# Mutating a nanobody against the MHD domain of SH3-containing GRB2-like protein 3-interacting protein 1

Target, from Pongo abelii: TLPVAAAFTETVNAYFKGADPSKCIVKITGEMVLSFPAGITRHFANNPSPAALTFRVINFSRLEHVLPNPQLLCCDNTQNDANTKEFWVNMPNLMTHLKKVSEQKPQATYYNVDMLKYQVSAQGIQSTPLNLAVNWRCEPSSTDLRIDYKYNTDAMTTAVALNNVQFLVPIDGGVTKLQAVLPPAVRNAEQQRILWKIPDISQKSENGGVGSLLARFQLSEGPSKPSPLVVQFTSEGSTLSGCDIELVGAGYRFSLIKKRFAAGKYLAD

Starting nanobody, numbered sequentially along its chain: DVQLQESGGGLVQAGGSLRLSCAASGSTGGIEMMGWWRQAPGKEREFVARILASGRTKLADSVKGRFTISIDSAENTLALQMNRLKPEDTAVYYCFAIKYWLYWGQGTQVTVSS

A model of the two together, with the target as the first chain:
């Protein structure tokens, strides 16, 4: 059997308004990519009638606006199973595509081929892996900031750590002193922002990943006008959609199914 | 608002002890956390210890086993008992409190001579 890898890569975009969870706006997008080892082009050249590549996407019901690759994927539109969807690969088109990319990147060990793009149904703050609430107190000579965060396993298929979590906070008003930061933040005066870094947030974190970031700024030209803060993180080993993939029939095997998600436009104010 | 006043700083020989106090006044009901930071000359501020309203404590690794944090709830007074002091403990020590927002004291100087 020929090895194939699959990867689900999902992006969560979120906006949190103050401390009001009912105003959280979430958009989750994703893609599924198949990866073929570089030797597959020689195999296809030596075996011009290869086995059909057919796969089934599991937990399909949460996917919206699904865009199968129009040159490569076919499916049966009369299928009534809302939770699974079967796709067949147009093998002549796949073989032509892989030949082209092998000529463009002859040193590559794998060729990635986009198969599906999709959105994931989301239900506000319930669908965000890191819930945020933000409060500002802006006065002419000082500004206080409180960011509350909560790790949310209910947004994930499998509980995984959020890695390299960063909170980037722009602050105007001529910051003259960062009087208090709990925990400590790094100030970038040139870019007029501060940064908190948390290596990992997970259920193993203090208080199960529930915490607060607090700062007080002294200002020469206040009051500050809050801008949205930005949060970044990545995660491996899970999806927000719950999607998975199985091969149908013979000829191929999955050598790896990789799942990951990351923050996209992840804002609070 | 919460007002914080530190006391108990001073000069001490290495190996000695000091006890810092922080009196909280003003609207002190509902304080979530109190604790201590320190800042040595030319260095960034460093977390020292904190105590939650529940009584649970956390200390920085650099002071574990040597410092103890406590609170007298009857007098709203935070204490930091510092034993086996080292020259690297020399710093201005700041009391902080969290009652939704973050509040700081003015600091008290601790100097540990070798």
């Amino acid at each position: 059997t020929l090895p194939v890898a699959a990867a689900f890569t999902e992006t969560v975009n979120a906006y949190f308004k103050g401390a009001d969870p009912s105003k959280c706006i979430v958009k989750i997008t994703g893609e599924m990519v198949l990866s073929f080892p570089a030797g597959i082009t020689r195999h296809f050249a030596n075996n011009p009638s290869p086995a059909a590549l057919t796969f089934r996407v599991i937990n399909f019901s949460r996917l919206e606006h699904v865009l199968p690759n129009p040159q490569l994927l076919c499916c049966d539109n009369t299928q009534n199973d809302a939770n699974t969807k079967e796709f067949w690969v147009n093998m002549p088109n796949l073989m032509t595509h892989l030949k082209k990319v092998s000529e463009q990147k002859p040193q590559a060990t794998y060729y990635n081929v986009d198969m599906l793009k999709y959105q994931v149904s989301a239900q506000g703050i319930q669908s965000t892996p890191l819930n945020l609430a933000v409060n500002w107190r802006c006065e002419p000579s000082s500004t206080d900031l409180r960011i509350d965060y909560k790790y949310n396993t209910d947004a994930m298929t499998t509980a995984v750590a959020l890695n390299n979590v960063q909170f980037l906070v722009p602050i105007d008003g001529g910051v003259t002193k960062l009087q208090a930061v709990l925990p400590p933040a790094v100030r970038n005066a040139e870019q007029q922002r501060i940064l908190w870094k948390i290596p990992d947030i997970s259920q193993k974190s203090e208080n199960g990943g529930v915490g607060s970031l607090l700062a007080r700024f002294q200002l020469s030209e206040g009051p500050s006008k809050p801008s949205p803060l930005v949060v970044q993180f990545t995660s491996e080993g899970s999806t927000l959609s719950g999607c998975d993939i199985e091969l149908v029939g013979a000829g191929y095997r999955f050598s790896l199914i990789k799942k990951r998600f990351a923050a996209g436009k992840y804002l609070a104010d | 608002d919460v007002q914080l006043q530190e006391s108990g700083g001073g000069l001490v020989q290495a190996g000695g002890s000091l006890r810092l106090s922080c009196a909280a006044s003003g609207s002190t009901g509902g304080i979530e956390m109190m604790g201590w930071w320190r800042q040595a000359p030319g260095k960034e501020r460093e977390f020292v210890a904190r105590i939650l309203a529940s009584g649970r404590t956390k200390l920085a690794d650099s002071v574990k086993g040597r410092f103890t944090i406590s609170i007298d709830s009857a007098e709203n007074t935070l204490a930091l008992q510092m034993n086996r002091l080292k020259p690297e403990d020399t710093a201005v020590y700041y009391c902080f409190a969290i009652k939704y927002w973050l509040y700081w004291g003015q600091g008290t100087q601790v100097t540990v001579s070798s």

Nothing here is measured: every structure and every effect on binding is a computed prediction.

## CDR3 and its neighbours

Trial 1 combines Ile98Arg, Tyr100Asp and Leu102Tyr in the nanobody's CDR3. Predicted binding trails far behind the running best, here the starting design. Originally, Ile98 and Leu102 share the target's Leu182 and Leu214, while Tyr100 lies against its Asn135 and Arg146. The variant cannot be placed reliably on the target. Polar groups may suit the leucine patch poorly, but no single mutation can be blamed.

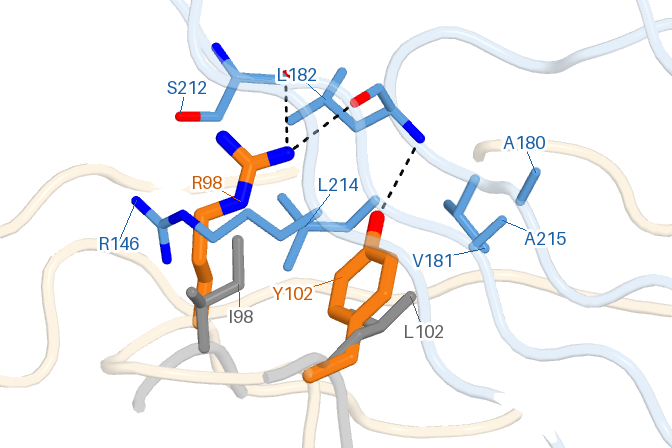
Leu102Tyr and Ile98Arg near target Arg146, Ala180, Leu182 and Leu214, with old side chains gray, new ones orange and target residues blue. Only one of the repeated predictions is pictured each time, with dashes for its possible hydrogen bonds; a bond that most other predictions lack is treated as absent in the text.

Trial 2 introduces Glu32His, Phe96Tyr and Ile98Pro, and the predicted verdict is impairment. In CDR1, histidine cannot replace Glu32's salt bridge to target Arg146. Tyr96 only grazes the target's Leu182, which Phe96 rested against, and Pro98 keeps that leucine but loses Leu214. The binder's Arg50 also loses its salt bridge to target Glu206. Any of these losses could contribute.

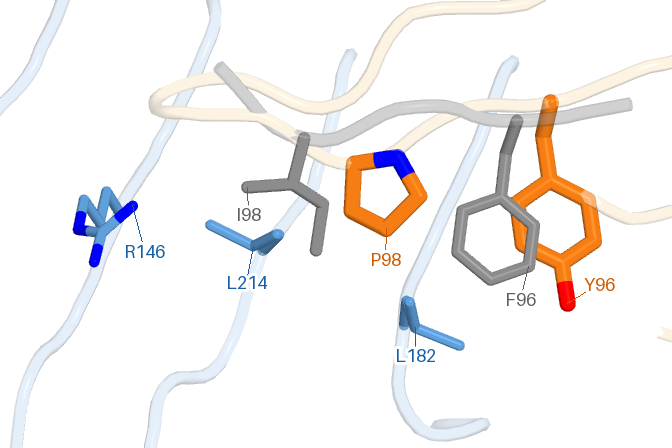
Ile98Pro and Phe96Tyr with target Arg146, Leu182 and Leu214.

Trial 3 makes Leu52Arg, Tyr100Phe and Tyr103Trp. Judged against the running best, the modelled hold on the target is firmer. In CDR2, Leu52 had no stable partner, whereas Arg52 forms a salt bridge with target Glu206. Phe100 gives up tyrosine's hydrogen bond to target Asn135, yet keeps the packing on Asn135 and Arg146 and the backbone hydrogen bond to Arg146. Position 103 stays marginal, while the binder's Trp104 gains contact with target Arg216. The new charge pair is a plausible cause, though it is not tested alone. All three mutations are carried forward.

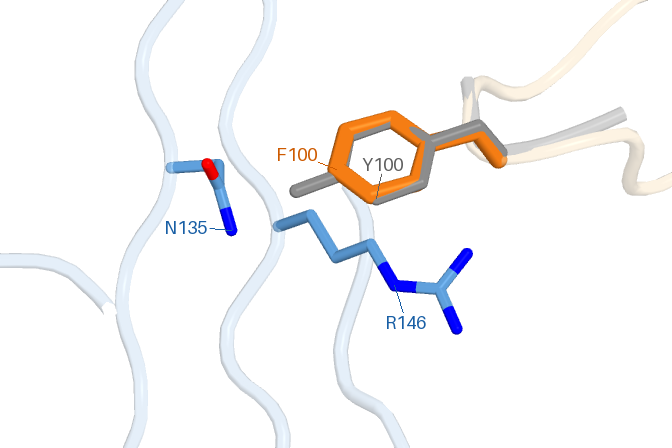
Tyr100Phe beside target Asn135 and Arg146.

Trial 4 brings Arg56Tyr, Phe96Met and Leu102Phe. The predicted affinity comes out about even with the running best. Tyr56 leans on target Glu206, which Arg56 only brushed, and Phe102 extends leucine's contacts to target Val181 and Ala215. However, position 102 loses its backbone hydrogen bond to target Arg216, and Met96 scarcely reaches target Leu182. Nearby, the binder's Met33 and Phe47 pick up Leu182 as Ile98 lets it go. Gains and losses may cancel, and the running best stands.

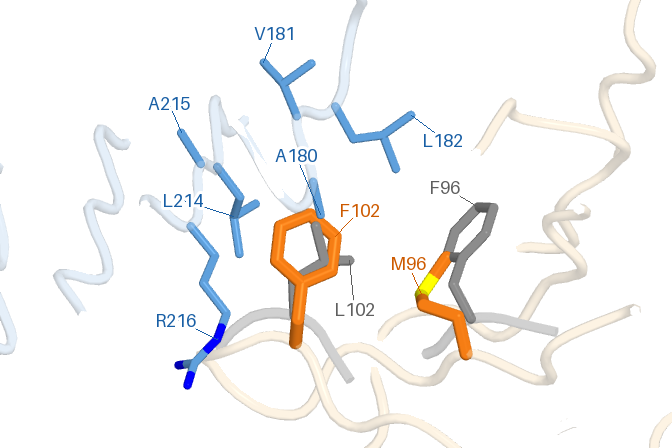
Leu102Phe and Phe96Met with target Ala180, Val181, Leu182, Leu214, Ala215 and Arg216.

## Charged positions in CDR1 and CDR2

Trial 5 pairs Glu32Leu with Arg56Met. With these included, the binder is expected to underperform the running best by a wide margin. Neither uncharged replacement finds a lasting contact, the nanobody shifts, and its Ile98 and Trp104 lose packing. Arg56 was only at the fringe of target Glu206 and Asn207, so the loss of Glu32's salt bridge to target Arg146 is the likelier cause.

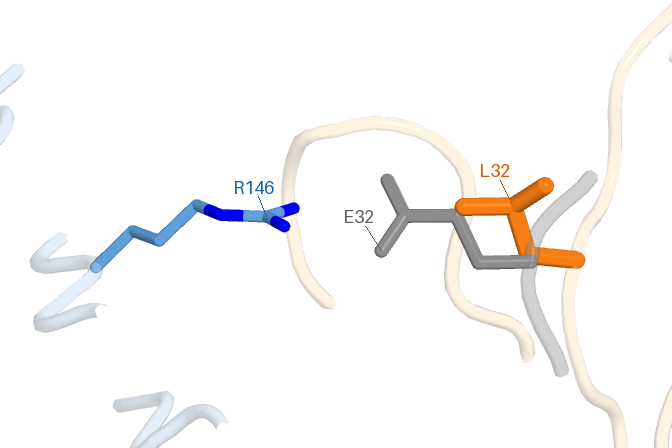
Glu32Leu beside target Arg146.

## CDR3 on the target's strands

Trial 6 tests Trp101Phe with Leu102Gln. The computed affinity sinks far below the running best. Trp101 had spread across two target strands, from Asn135 to Arg137 and from Asp144 to Arg146, and Leu102 had covered the target's Ala180, Leu182 and Leu214. No dependable binding position emerges for the variant. A smaller ring would cover less surface, and a polar amide is a poor match for leucines, so both mutations are suspect.

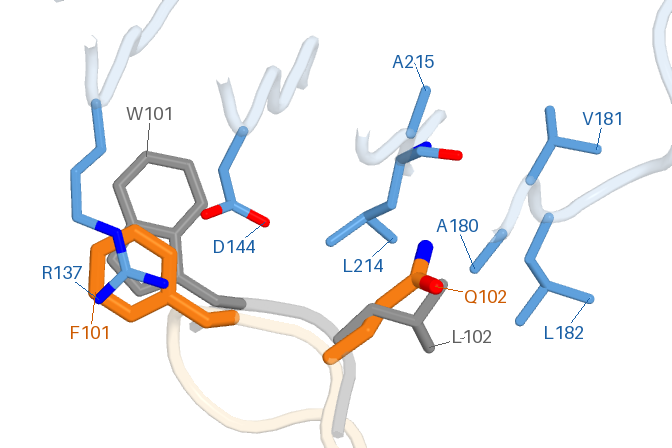
Trp101Phe and Leu102Gln laid onto the earlier design's pose, with target Arg137, Asp144, Ala180, Leu182 and Leu214.

Trial 7 makes only Phe100Leu. Predicted binding falls a long way short of the running best. Leu100 retains the backbone hydrogen bond to target Arg146 but loses the side-chain packing on Asn135 and Arg146. The nanobody moves, and its Ile98 comes off target Leu182. This isolated mutation suggests that being hydrophobic is not enough here. A flat aromatic ring can lie against amide and guanidinium groups in a way that branched leucine cannot.

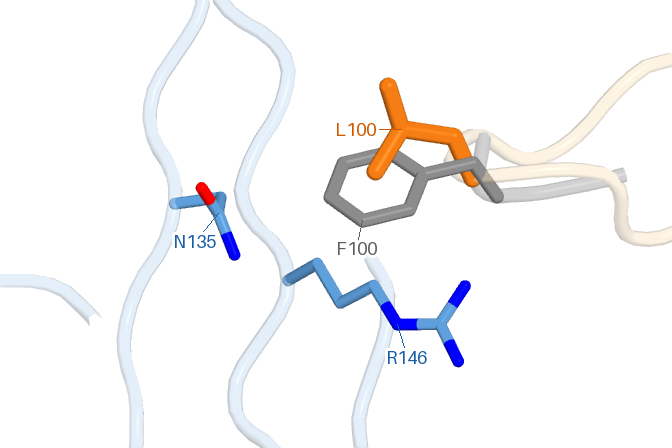
Phe100Leu beside target Asn135 and Arg146.

Trial 8 introduces Leu102Met alone, and the predicted verdict is improvement. Met102 keeps the contacts with target Ala180 and Leu214 and the backbone hydrogen bond to Arg216, while trading Leu182 for Ala215. The binder's Phe47 now meets Leu182, and its Arg52 adds packing on target Glu206. Methionine's flexible, unbranched chain may settle more easily into this nonpolar patch. The mutation joins the running best.

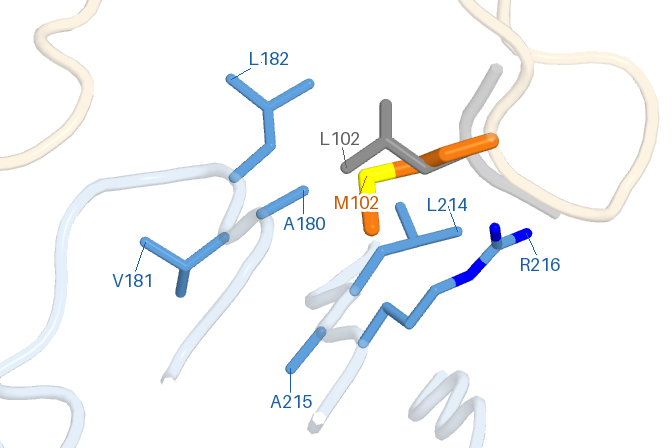
Leu102Met among target Ala180, Val181, Leu182, Leu214, Ala215 and Arg216.

Trial 9 combines Arg52Thr and Trp101Val. Against the running best, the modelled hold is much looser, and no credible complex emerges. Threonine has neither the charge nor the reach for Arg52's salt bridge to target Glu206. Valine is far too small to span the strands that Trp101 covered. The starting design sits on the target without Arg52, which points toward the missing tryptophan as the larger problem.

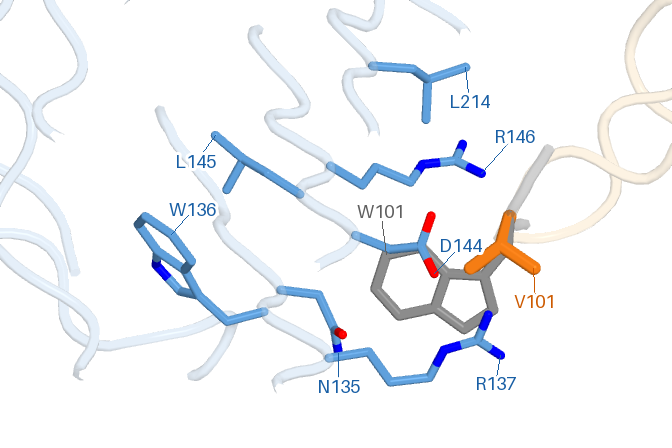
Trp101Val with target Asn135, Trp136, Arg137, Asp144, Leu145 and Arg146.

Trial 10 makes the single CDR3 mutation Lys99Pro. The predicted affinity comes out far behind the running best, with the variant's placement left uncertain. Lys99 has no persistent target contact, so lost contacts do not explain this. Proline restricts the backbone and removes its amide hydrogen, which may distort the loop that presents the binder's Phe100, Trp101 and Met102.

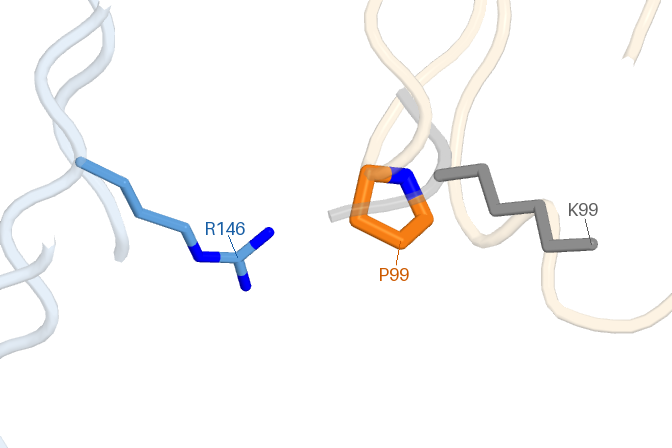
Lys99Pro laid onto the earlier design's pose, near target Arg146.

Trial 11 pairs Ile98Val with Trp103Tyr, which restores the starting residue at 103. With both included, the binder is predicted to outbind the running best. Val98, one carbon shorter than isoleucine, keeps target Leu214 and releases Leu182. Neither residue at 103 engages the target consistently in this comparison. The contacts do not account for the gain, and neither mutation can take sole credit. Both are carried forward.

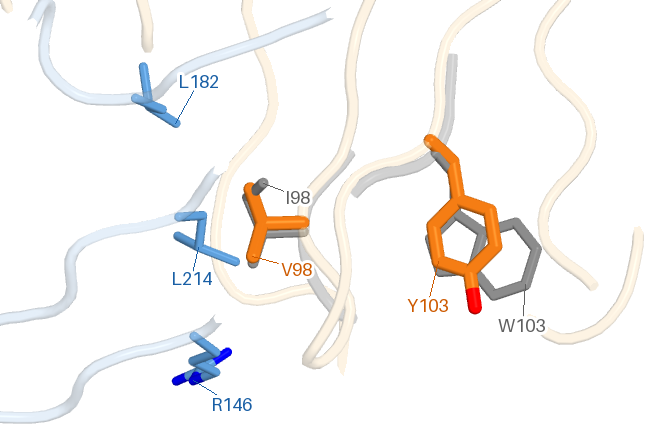
Ile98Val and Trp103Tyr with target Arg146, Leu182 and Leu214.

Trial 12 makes Phe100Tyr and Trp101Phe. The computed affinity drops well below the running best. The nanobody changes position, and both rings lose the target strands around Asn135 and Arg146. The binder's Met102 also loses its backbone hydrogen bond to target Arg216. Tyr100 makes good contacts in the starting design, so suspicion falls mainly on replacing the broad indole of Trp101.

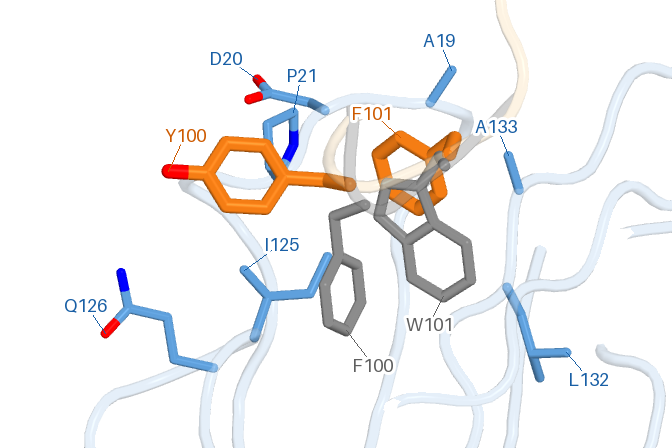
Trp101Phe and Phe100Tyr, with the old binder laid onto the new pose, near target Ala19, Asp20, Pro21, Ile125, Gln126, Leu132 and Ala133.

Trial 13 combines Val98Ile and Phe100Arg. Predicted binding lags far behind the running best. Ile98 regains target Leu182. Arg100 hydrogen-bonds to target Asn135 and keeps the backbone bond to Arg146, but the ring's packing is gone and a positive charge now sits near that arginine. Earlier running bests accommodate Ile98, so position 100 is the likelier source of so large a loss.

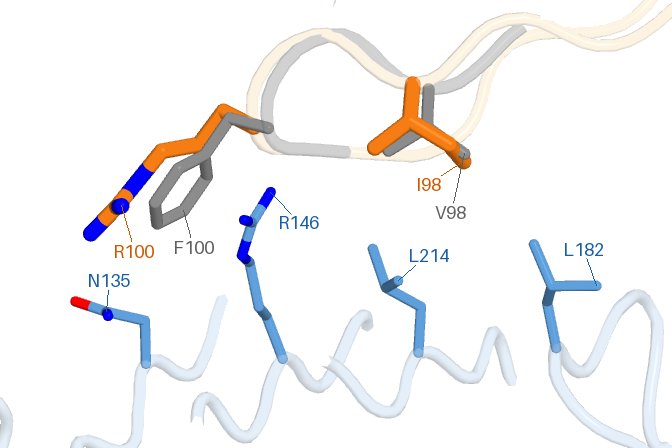
Phe100Arg and Val98Ile with target Asn135, Arg146, Leu182 and Leu214.

Trial 14 introduces Glu32Pro and Met102Arg, and the predicted verdict is severe impairment. Before the mutations, Glu32 pairs with target Arg146, and Met102 lies on the target's Ala180, Leu182, Leu214 and Ala215. Afterwards, the nanobody has no well-defined position. Proline cannot form the salt bridge, and arginine would bring charge into a nonpolar patch beside target Arg216. Either could be responsible.

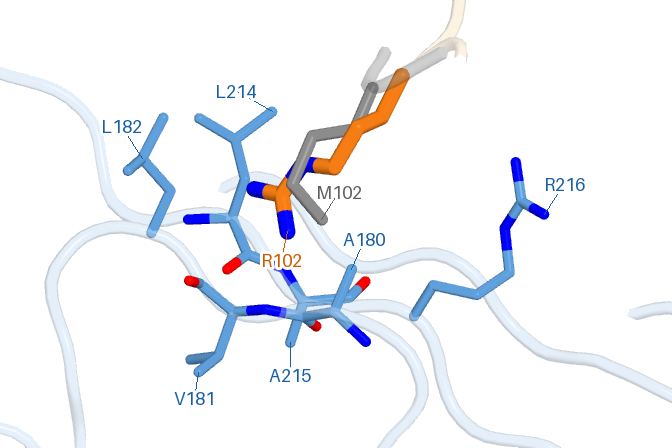
Met102Arg laid onto the earlier design's pose, with target Ala180, Leu182, Leu214, Ala215 and Arg216.

## The whole interface

The best design overall comes from trial 11 and differs from the start by Leu52Arg, Ile98Val, Tyr100Phe and Leu102Met. Its interface is modelled with confidence, and its predicted binding is far better than the starting design's.

Its sequence: DVQLQESGGGLVQAGGSLRLSCAASGSTGGIEMMGWWRQAPGKEREFVARIRASGRTKLADSVKGRFTISIDSAENTLALQMNRLKPEDTAVYYCFAVKFWMYWGQGTQVTVSS

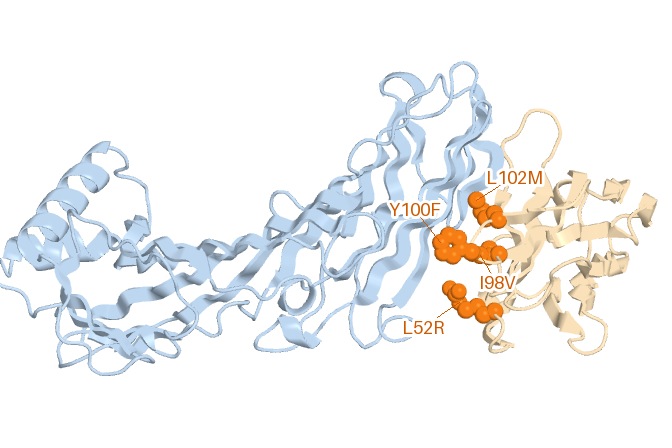
The whole final complex, with the target pale blue, the binder pale orange and side chains that differ from the start as orange spheres.

The predictions favor a binder that lays aromatic CDR3 residues across the target's strands. That means phenylalanine or tyrosine at 100, against target Asn135 and Arg146, and tryptophan at 101. Every variant lacking Trp101 fares much worse, although each carries a second mutation.

Around the target's Ala180, Leu182 and Leu214, they favor nonpolar side chains: methionine over leucine at binder position 102, valine or isoleucine at 98, and the supporting rings of Trp37, Phe47, Phe96 and Trp104. They also favor complementary charges, with binder Glu32 facing target Arg146, and binder Arg50, Arg52 and Arg56 gathered on target Glu206.

The clearest things to avoid, each tested alone, are leucine at 100 and proline at 99. Combined mutations also argue against removing Glu32's charge, shrinking Trp101, placing a charge at 98 or 100, or putting a polar side chain at 102.